The target was an Fe2OG dioxygenase domain-containing protein from Bradyrhizobium.

Target sequence: MARAMKDKSCLLSEEVLTKYRIELLVKGSVVIAPQMLFTQDDIARIDQLQAEIPEEEVREGDAGDLHSVFVQRVRVDPPGHAPSNVSGTASGQIMELLESRDRSFALRKIFGASADYVVRRCQMHRMPPGSFIGIHLDAASDPDFEYSVIVQLARDFDGGEFVVYPTGYEQHVFRPPFGAVLVTTCKVRHEVKPVSSGERRSLVYFCSKRSGVNRRIIEGSNARP

Starting minibinder sequence: MRALRVRAPEDSSIDAELTLYLDDDGNPVEVELDADPPPDNPELDALVEAALQARVDDADRRR

In silico complex, binder last:
Amino acid sequence: MARAMKDKSCLLSEEVLTKYRIELLVKGSVVIAPQMLFTQDDIARIDQLQAEIPEEEVREGDAGDLHSVFVQRVRVDPPGHAPSNVSGTASGQIMELLESRDRSFALRKIFGASADYVVRRCQMHRMPPGSFIGIHLDAASDPDFEYSVIVQLARDFDGGEFVVYPTGYEQHVFRPPFGAVLVTTCKVRHEVKPVSSGERRSLVYFCSKRSGVNRRIIEGSNARP
Amino acid sequence: MRALRVRAPEDSSIDAELTLYLDDDGNPVEVELDADPPPDNPELDALVEAALQARVDDADRRR
Repeated sequence: MARAMKDKSCLLSEEVLTKYRIELLVKGSVVIAPQMLFTQDDIARIDQLQAEIPEEEVREGDAGDLHSVFVQRVRVDPPGHAPSNVSGTASGQIMELLESRDRSFALRKIFGASADYVVRRCQMHRMPPGSFIGIHLDAASDPDFEYSVIVQLARDFDGGEFVVYPTGYEQHVFRPPFGAVLVTTCKVRHEVKPVSSGERRSLVYFCSKRSGVNRRIIEGSNARP
Repeated sequence: MRALRVRAPEDSSIDAELTLYLDDDGNPVEVELDADPPPDNPELDALVEAALQARVDDADRRR
């Protein structure tokens, strides 16, 4: 008699994780279906916690690329420093949710790693109409970034497409639905197109096998960008 | 649409074939993996690397 085994849902089987890994390697990015990594309860909890985190407008990325986005910082990793949570209990509670054992294990498999990755930076984005994130490489912020993970927190908006440029003229356009997760290698250029209606909202975090200080080199004084 | 197929080495512990489907411009549009048993991470990465190298070699032959 075959024994029925209940794993953490057949939705995250080894076969499914392998297919996500292949697509990530081939296209530079992959969309993980809703409910696979983050449940509705997880997303509701993130929404509760984010209300306690200060928001700022960001007009320029770390590489000098143009942006127009509102950012809530959860974990920061400035050059020369190890990653640290911003003050307040909400940031720590968000990080505990992101770093759960089951989620870390699934992401490790998608990253193709033998050990769990660390989260070096985490922030939330609010993108009202007219906002955008210009084309860039995430490694410009921290050379140890290997993968980004973007949780879609918005249901209804137009524009705001995530576009990845793995080679020359090749591009891939992604429109993850609410609750989906977009995983992208930090080796490829990408952008978020202007939002035309509604509001794009996401939680984004950056993963690496390396802990420790951000090795980004700042020439001369530490006059930060 | 054309296919580039890469197989695991004959002496490996897995029987695997990775197929990379390309459009007329040489861009990947679909992938298939047929493997028994399922590959571990190094085996999968090696198959994908070989398939991507086969794409590069195919592009070089067409110039």

All structures and binding outcomes described here were predicted by computer, and none was measured.

The first mutant, Leu18Lys, replaced a leucine on the binder's second strand that rested against the target's Ile22. Our model estimated that the edit greatly diminished binding. No reliable bound arrangement emerged, so the lysine's contacts were unknown. A charged side chain probably suited neither the nonpolar surface of Ile22 nor the binder's own packing at this spot. The starting design remained the current lead.

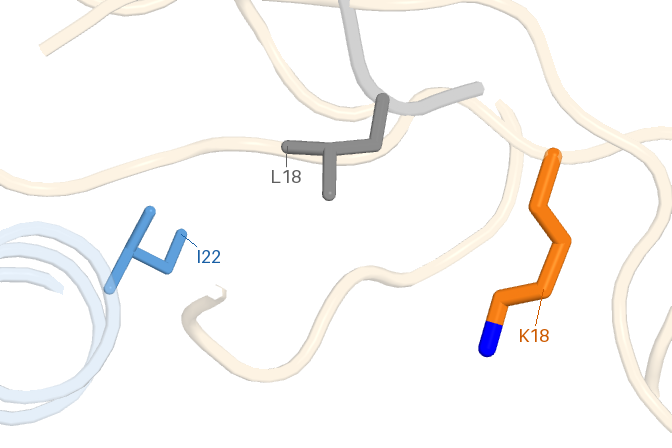
Leu18Lys is overlaid on the earlier pose beside the target's Ile22, with the old side chain in gray, the new one in orange and the target residue in blue. Dashes in these pictures mark polar contacts in a single prediction; a bond that most other predictions lack is treated as absent in the text.

Pro39Ala changed a binder loop residue that had no lasting contact with the target. Carrying this edit, the binder was predicted to interact far more strongly than the current lead did, and the mutant took its place. The binder shifted on the target, with Ala39 settling against Leu17, Arg21 and Lys109 and forming a backbone hydrogen bond to Thr18. The backbone of binder Val29 also gained a hydrogen bond to target Lys27, although contacts elsewhere were lost, including that of binder Asn41 with target Gly112. Unlike proline, alanine has an amide hydrogen to donate and no ring restraining its backbone, which may have let the loop fit closely against the target helix.

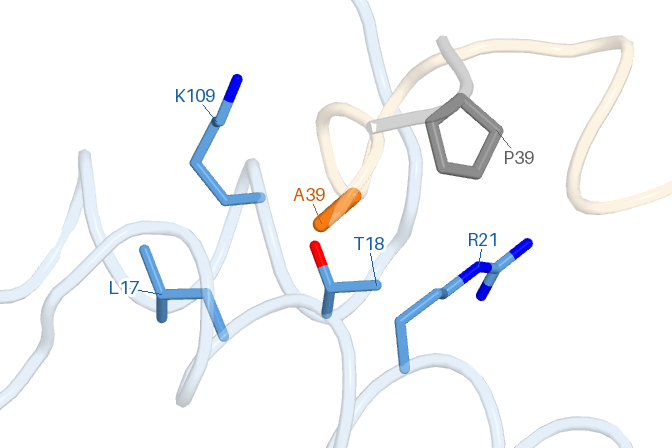
Pro39Ala is shown with target Leu17, Thr18, Arg21 and Lys109, the old binder overlaid on the new pose.

Pro38Asp altered the neighboring proline, which only grazed the target's Glu14, Thr18 and Lys109. The substitution sharply reduced predicted affinity and was discarded. Asp38 found no stable partner, and binder Pro37 lost its backbone hydrogen bond to target Thr18. This proline may have been holding the loop in a useful shape. Placing a carboxylate near the target's Glu14 and Glu15 could have added repulsion.

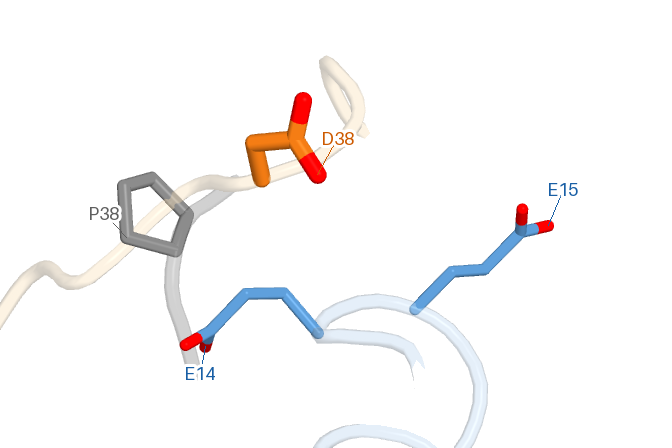
Pro38Asp is shown with target Glu14 and Glu15, the old binder overlaid on the new pose.

Val48Ile enlarged a residue on the binder's helix that lay against target Leu25. What this mutant did to modelled binding, relative to the current lead, was reduce it. Ile48 reached the target's Ile22 and Val26 as well as Leu25, but the hydrogen bond between binder Val29 and target Lys27 disappeared. The extra carbon may have wedged apart surfaces that already fitted, so that wider contact came with poorer seating. Valine was retained.

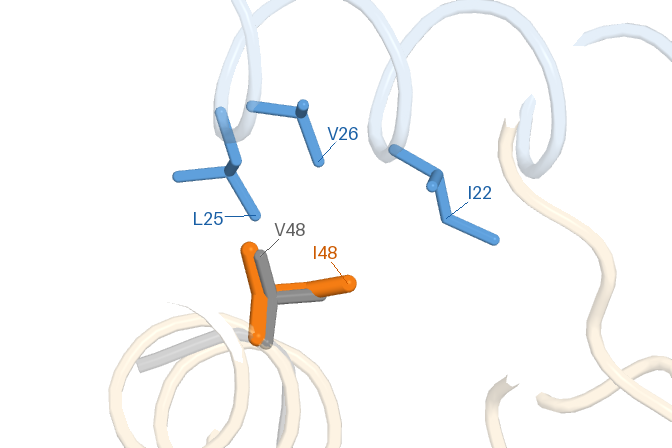
Val48Ile is shown with target Ile22, Leu25 and Val26.

Pro37Val replaced a binder loop proline that both leaned on target Thr18 and hydrogen-bonded to it through the backbone. Given this edit, the model expected improved binding, and the mutant became the current lead. Val37 kept the hydrogen bond, while the packing against Thr18 passed to binder Ala39. Binder Asp36 also lost its close approach to target Glu15. A more adaptable backbone plausibly let the loop settle while separating these two negative charges.

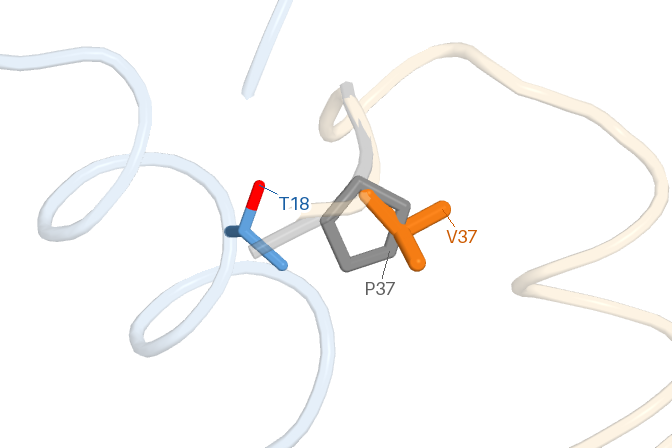
Pro37Val is shown with target Thr18.

Glu43Ala removed a charge from the binder's helix at a position with no persistent target contact. With this edit made, the binder was predicted to bind about equally well. Ala43 likewise stayed clear of the target, and binder Ala39 lost its packing against target Thr18 at no evident cost. The side chain at position 43 apparently contributed little to recognition, and the edit was not kept.

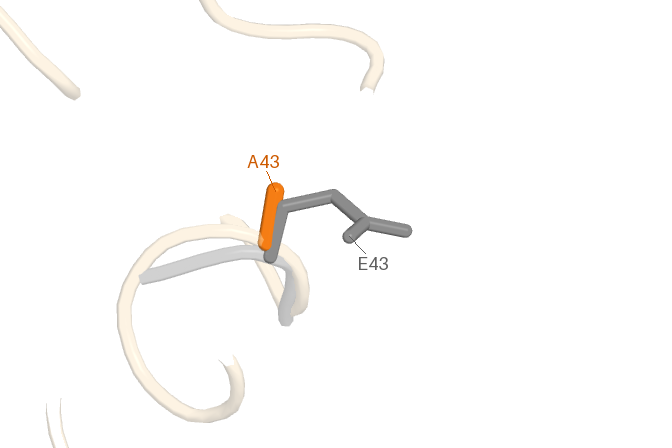
Glu43Ala is shown on the binder, with no target residue near enough to be drawn.

Val31Thr introduced a hydroxyl on the binder's third strand, where valine had packed against target Ile22. Our model estimated that the edit boosted binding, and it joined Pro39Ala and Pro37Val in the current lead. Thr31 still touched Ile22, but now also made hydrogen bonds to the target's Lys19 and Glu23, along with a backbone hydrogen bond to Lys19. Binder Leu18 came into contact with target Ile22, while binder Leu20 left target Val26. Threonine has nearly the shape of valine, so it probably preserved the fit while satisfying the charged residues bordering the nonpolar patch.

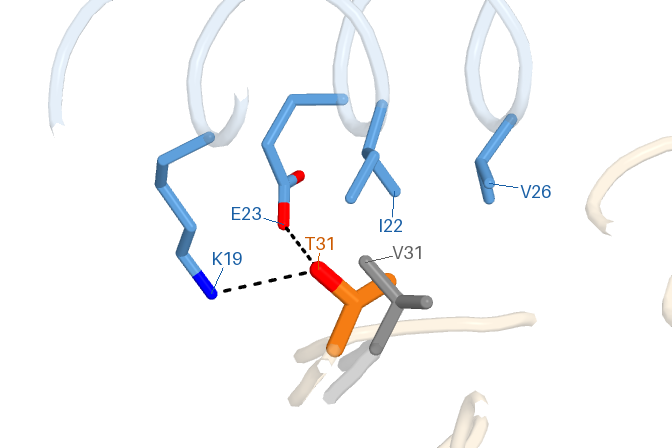
Val31Thr is shown with target Lys19, Ile22, Glu23 and Val26.

Leu33Phe, further along the same strand, replaced another residue that rested on target Ile22. Carrying this edit, the binder formed a predicted interaction that roughly matched that of the current lead. The ring touched the target's Thr18 as well as Ile22, and binder Leu20 returned to target Val26. However, binder Leu18 parted from Ile22, and binder Thr31 lost its backbone hydrogen bond to target Lys19. Gains and losses seemed to cancel, and leucine stayed.

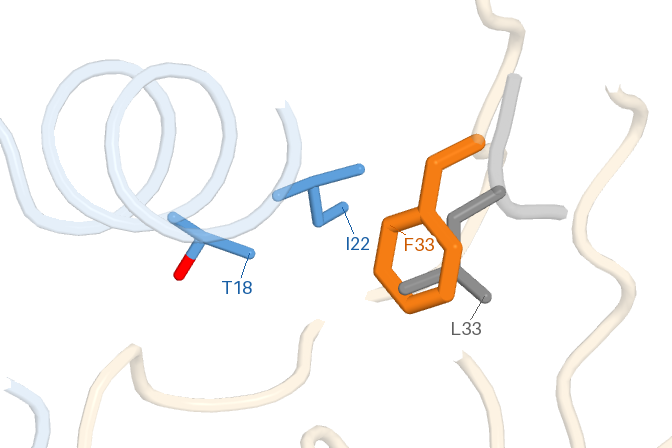
Leu33Phe is shown with target Thr18 and Ile22.

Leu52Phe made the same exchange on the binder's helix, where the leucine met target Val26. The substitution reduced computed affinity and was dropped. Phe52 still touched Val26 but found no additional partner, and binder Val48 lost the contact it had by then made with target Ile22. The broad, rigid ring may have kept the two helices from lying as closely together.

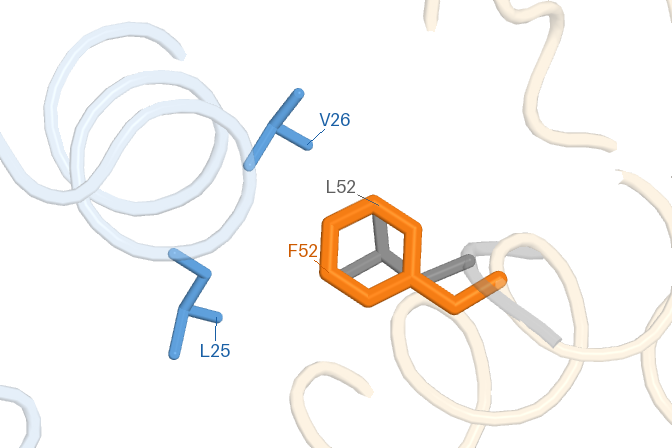
Leu52Phe is shown with target Leu25 and Val26.

Val48Phe placed an aromatic ring one turn earlier on that helix, where valine sat against the target's Ile22 and Leu25. Its effect on predicted binding was a large reduction, and the current lead stood. The model could not place this mutant on the target with confidence. Taken with the isoleucine result, this suggested a tight space at position 48, in which a little extra bulk was harmful and a whole ring much more so.

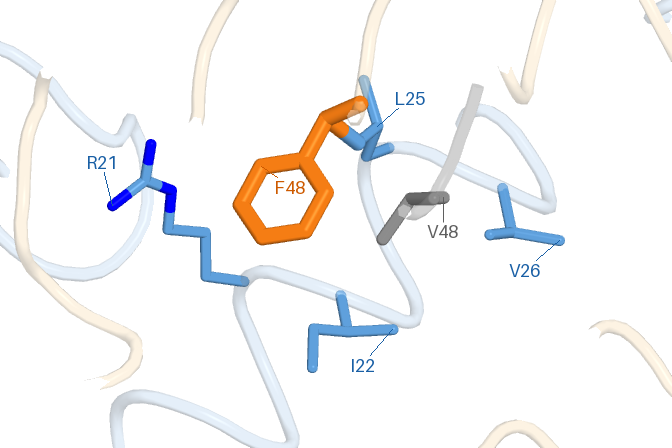
Val48Phe is shown with target Arg21, Ile22, Leu25 and Val26.

Asn27Arg put a positive charge on a binder loop, at a residue that only brushed target Glu170. Given this edit, the model expected essentially unaltered binding, so it was not adopted. Arg27 lay against Glu170 without forming a salt bridge, and binder Thr31 lost its hydrogen bond to target Glu23. The new contact may have been too exposed to water to be worth much, or it may have been offset by that loss.

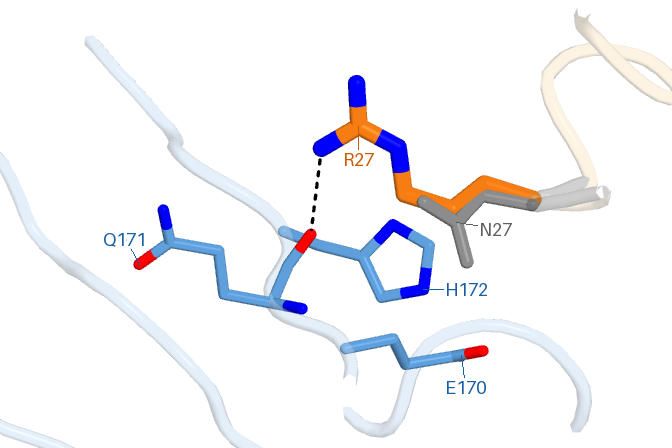
Asn27Arg is shown with target Glu170, Gln171 and His172.

Thr31Tyr replaced the binder threonine that touched target Ile22 and hydrogen-bonded to Lys19 and Glu23. With this edit made, the binder was predicted to bind worse. Tyr31 lay across all three target residues and made a hydrogen bond to the backbone of Lys19, but it did not reproduce the threonine's polar network. Binder Leu18 also lost contact with Ile22. Comparison of valine, threonine and tyrosine suggested that the hydroxyl helped when carried on a compact side chain, and threonine was retained.

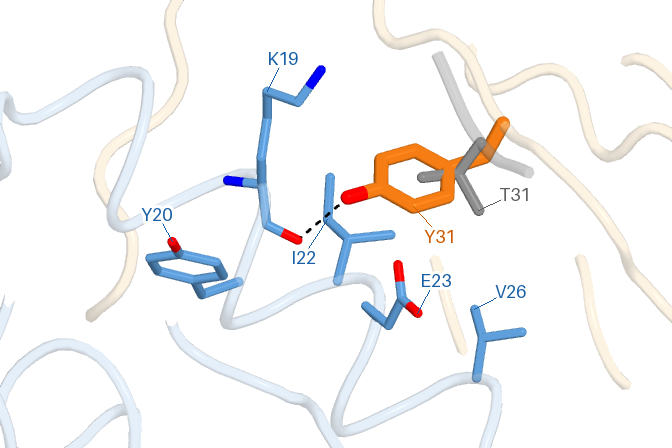
Thr31Tyr is shown with target Lys19, Tyr20, Ile22, Glu23 and Val26.

Pro28Trp exchanged a binder loop proline that sat on target Val26 for the largest side chain. Our model estimated that the edit severely diminished binding, and it was set aside. Trp28 touched the target's Lys27 as well as Val26, while binder Thr31 lost its hydrogen bond to target Glu23. That bond had also been lost in Asn27Arg without harm, so the contacts alone did not explain the size of the drop. Crowding or a loss of loop rigidity may have been responsible.

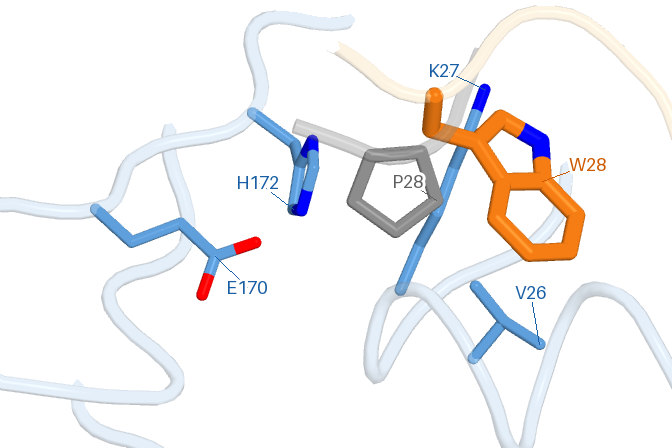
Pro28Trp is shown with target Val26, Lys27, Glu170 and His172.

Asn27His revisited the binder asparagine that lay just within reach of target Glu170. Carrying this edit, the binder had a modelled interaction about as strong as that of the current lead, which stayed in place. His27 made fuller contact with Glu170, and the other contacts were unchanged. Since asparagine, arginine and histidine fared alike, position 27 appeared to be a tolerant site on the rim of the interface.

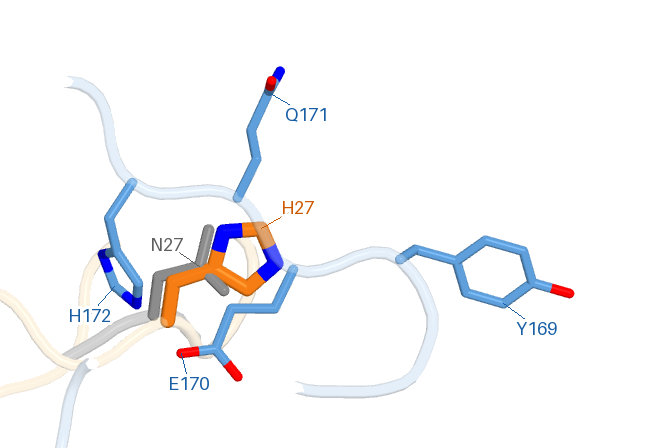
Asn27His is shown with target Tyr169, Glu170, Gln171 and His172.

Pro38His replaced the binder loop proline that now made only glancing contact with the target's Glu14 and Thr18. The substitution greatly reduced predicted affinity and was not kept. His38 rested against Glu14 and no contact was lost elsewhere, so the contacts offered no clear cause. Aspartate and histidine differ in size and charge, yet both were very costly here. The simplest inference was that the proline ring mattered for the shape of the loop.

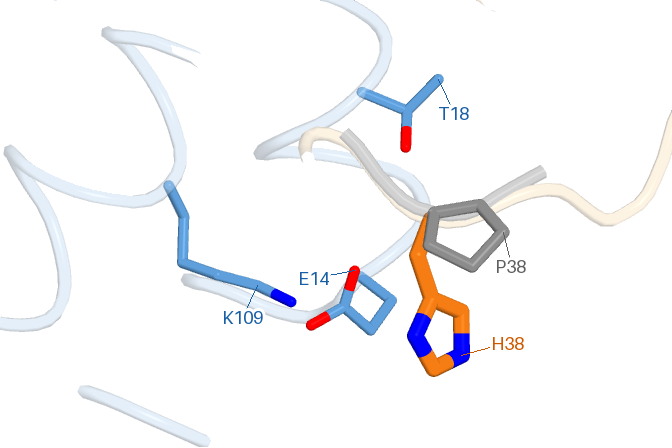
Pro38His is shown with target Glu14, Thr18 and Lys109.

The best design overall combined Val31Thr, Pro37Val and Pro39Ala. It was predicted to bind far better than the starting design, and its interface was modelled with confidence.

Final sequence: MRALRVRAPEDSSIDAELTLYLDDDGNPVETELDADVPADNPELDALVEAALQARVDDADRRR

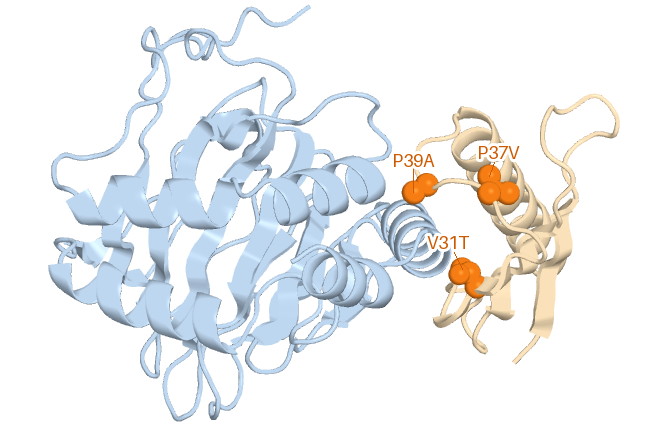
The final complex is shown with the target in pale blue, the binder in pale orange and the side chains changed by Val31Thr, Pro37Val and Pro39Ala as orange spheres.

The predictions favored a binder that covered the target's nonpolar helical patch of Ile22, Leu25 and Val26 with closely fitting aliphatic residues, here Leu18, Pro28, Leu33, Leu44, Val48 and Leu52. At the patch's edge, they favored a small hydrogen-bonding side chain at binder position 31, facing target Lys19 and Glu23. In the binder loop, the preferred arrangement kept Pro38 between Val37 and Ala39, whose backbones both bonded to target Thr18. Salt bridges surrounded these contacts, joining binder Asp40 to target Arg108 and Lys109, binder Asp45 to target Arg21, and binder Arg55 to target Glu170, although no edit tested their value.

The edits tried at binder positions 27, 33 and 43 made little predicted difference. What the predictions disfavored was a lysine at position 18, the loss of Pro38, extra bulk at position 48, and aromatic rings at positions 28, 31 and 52, even where the larger side chain touched more of the target.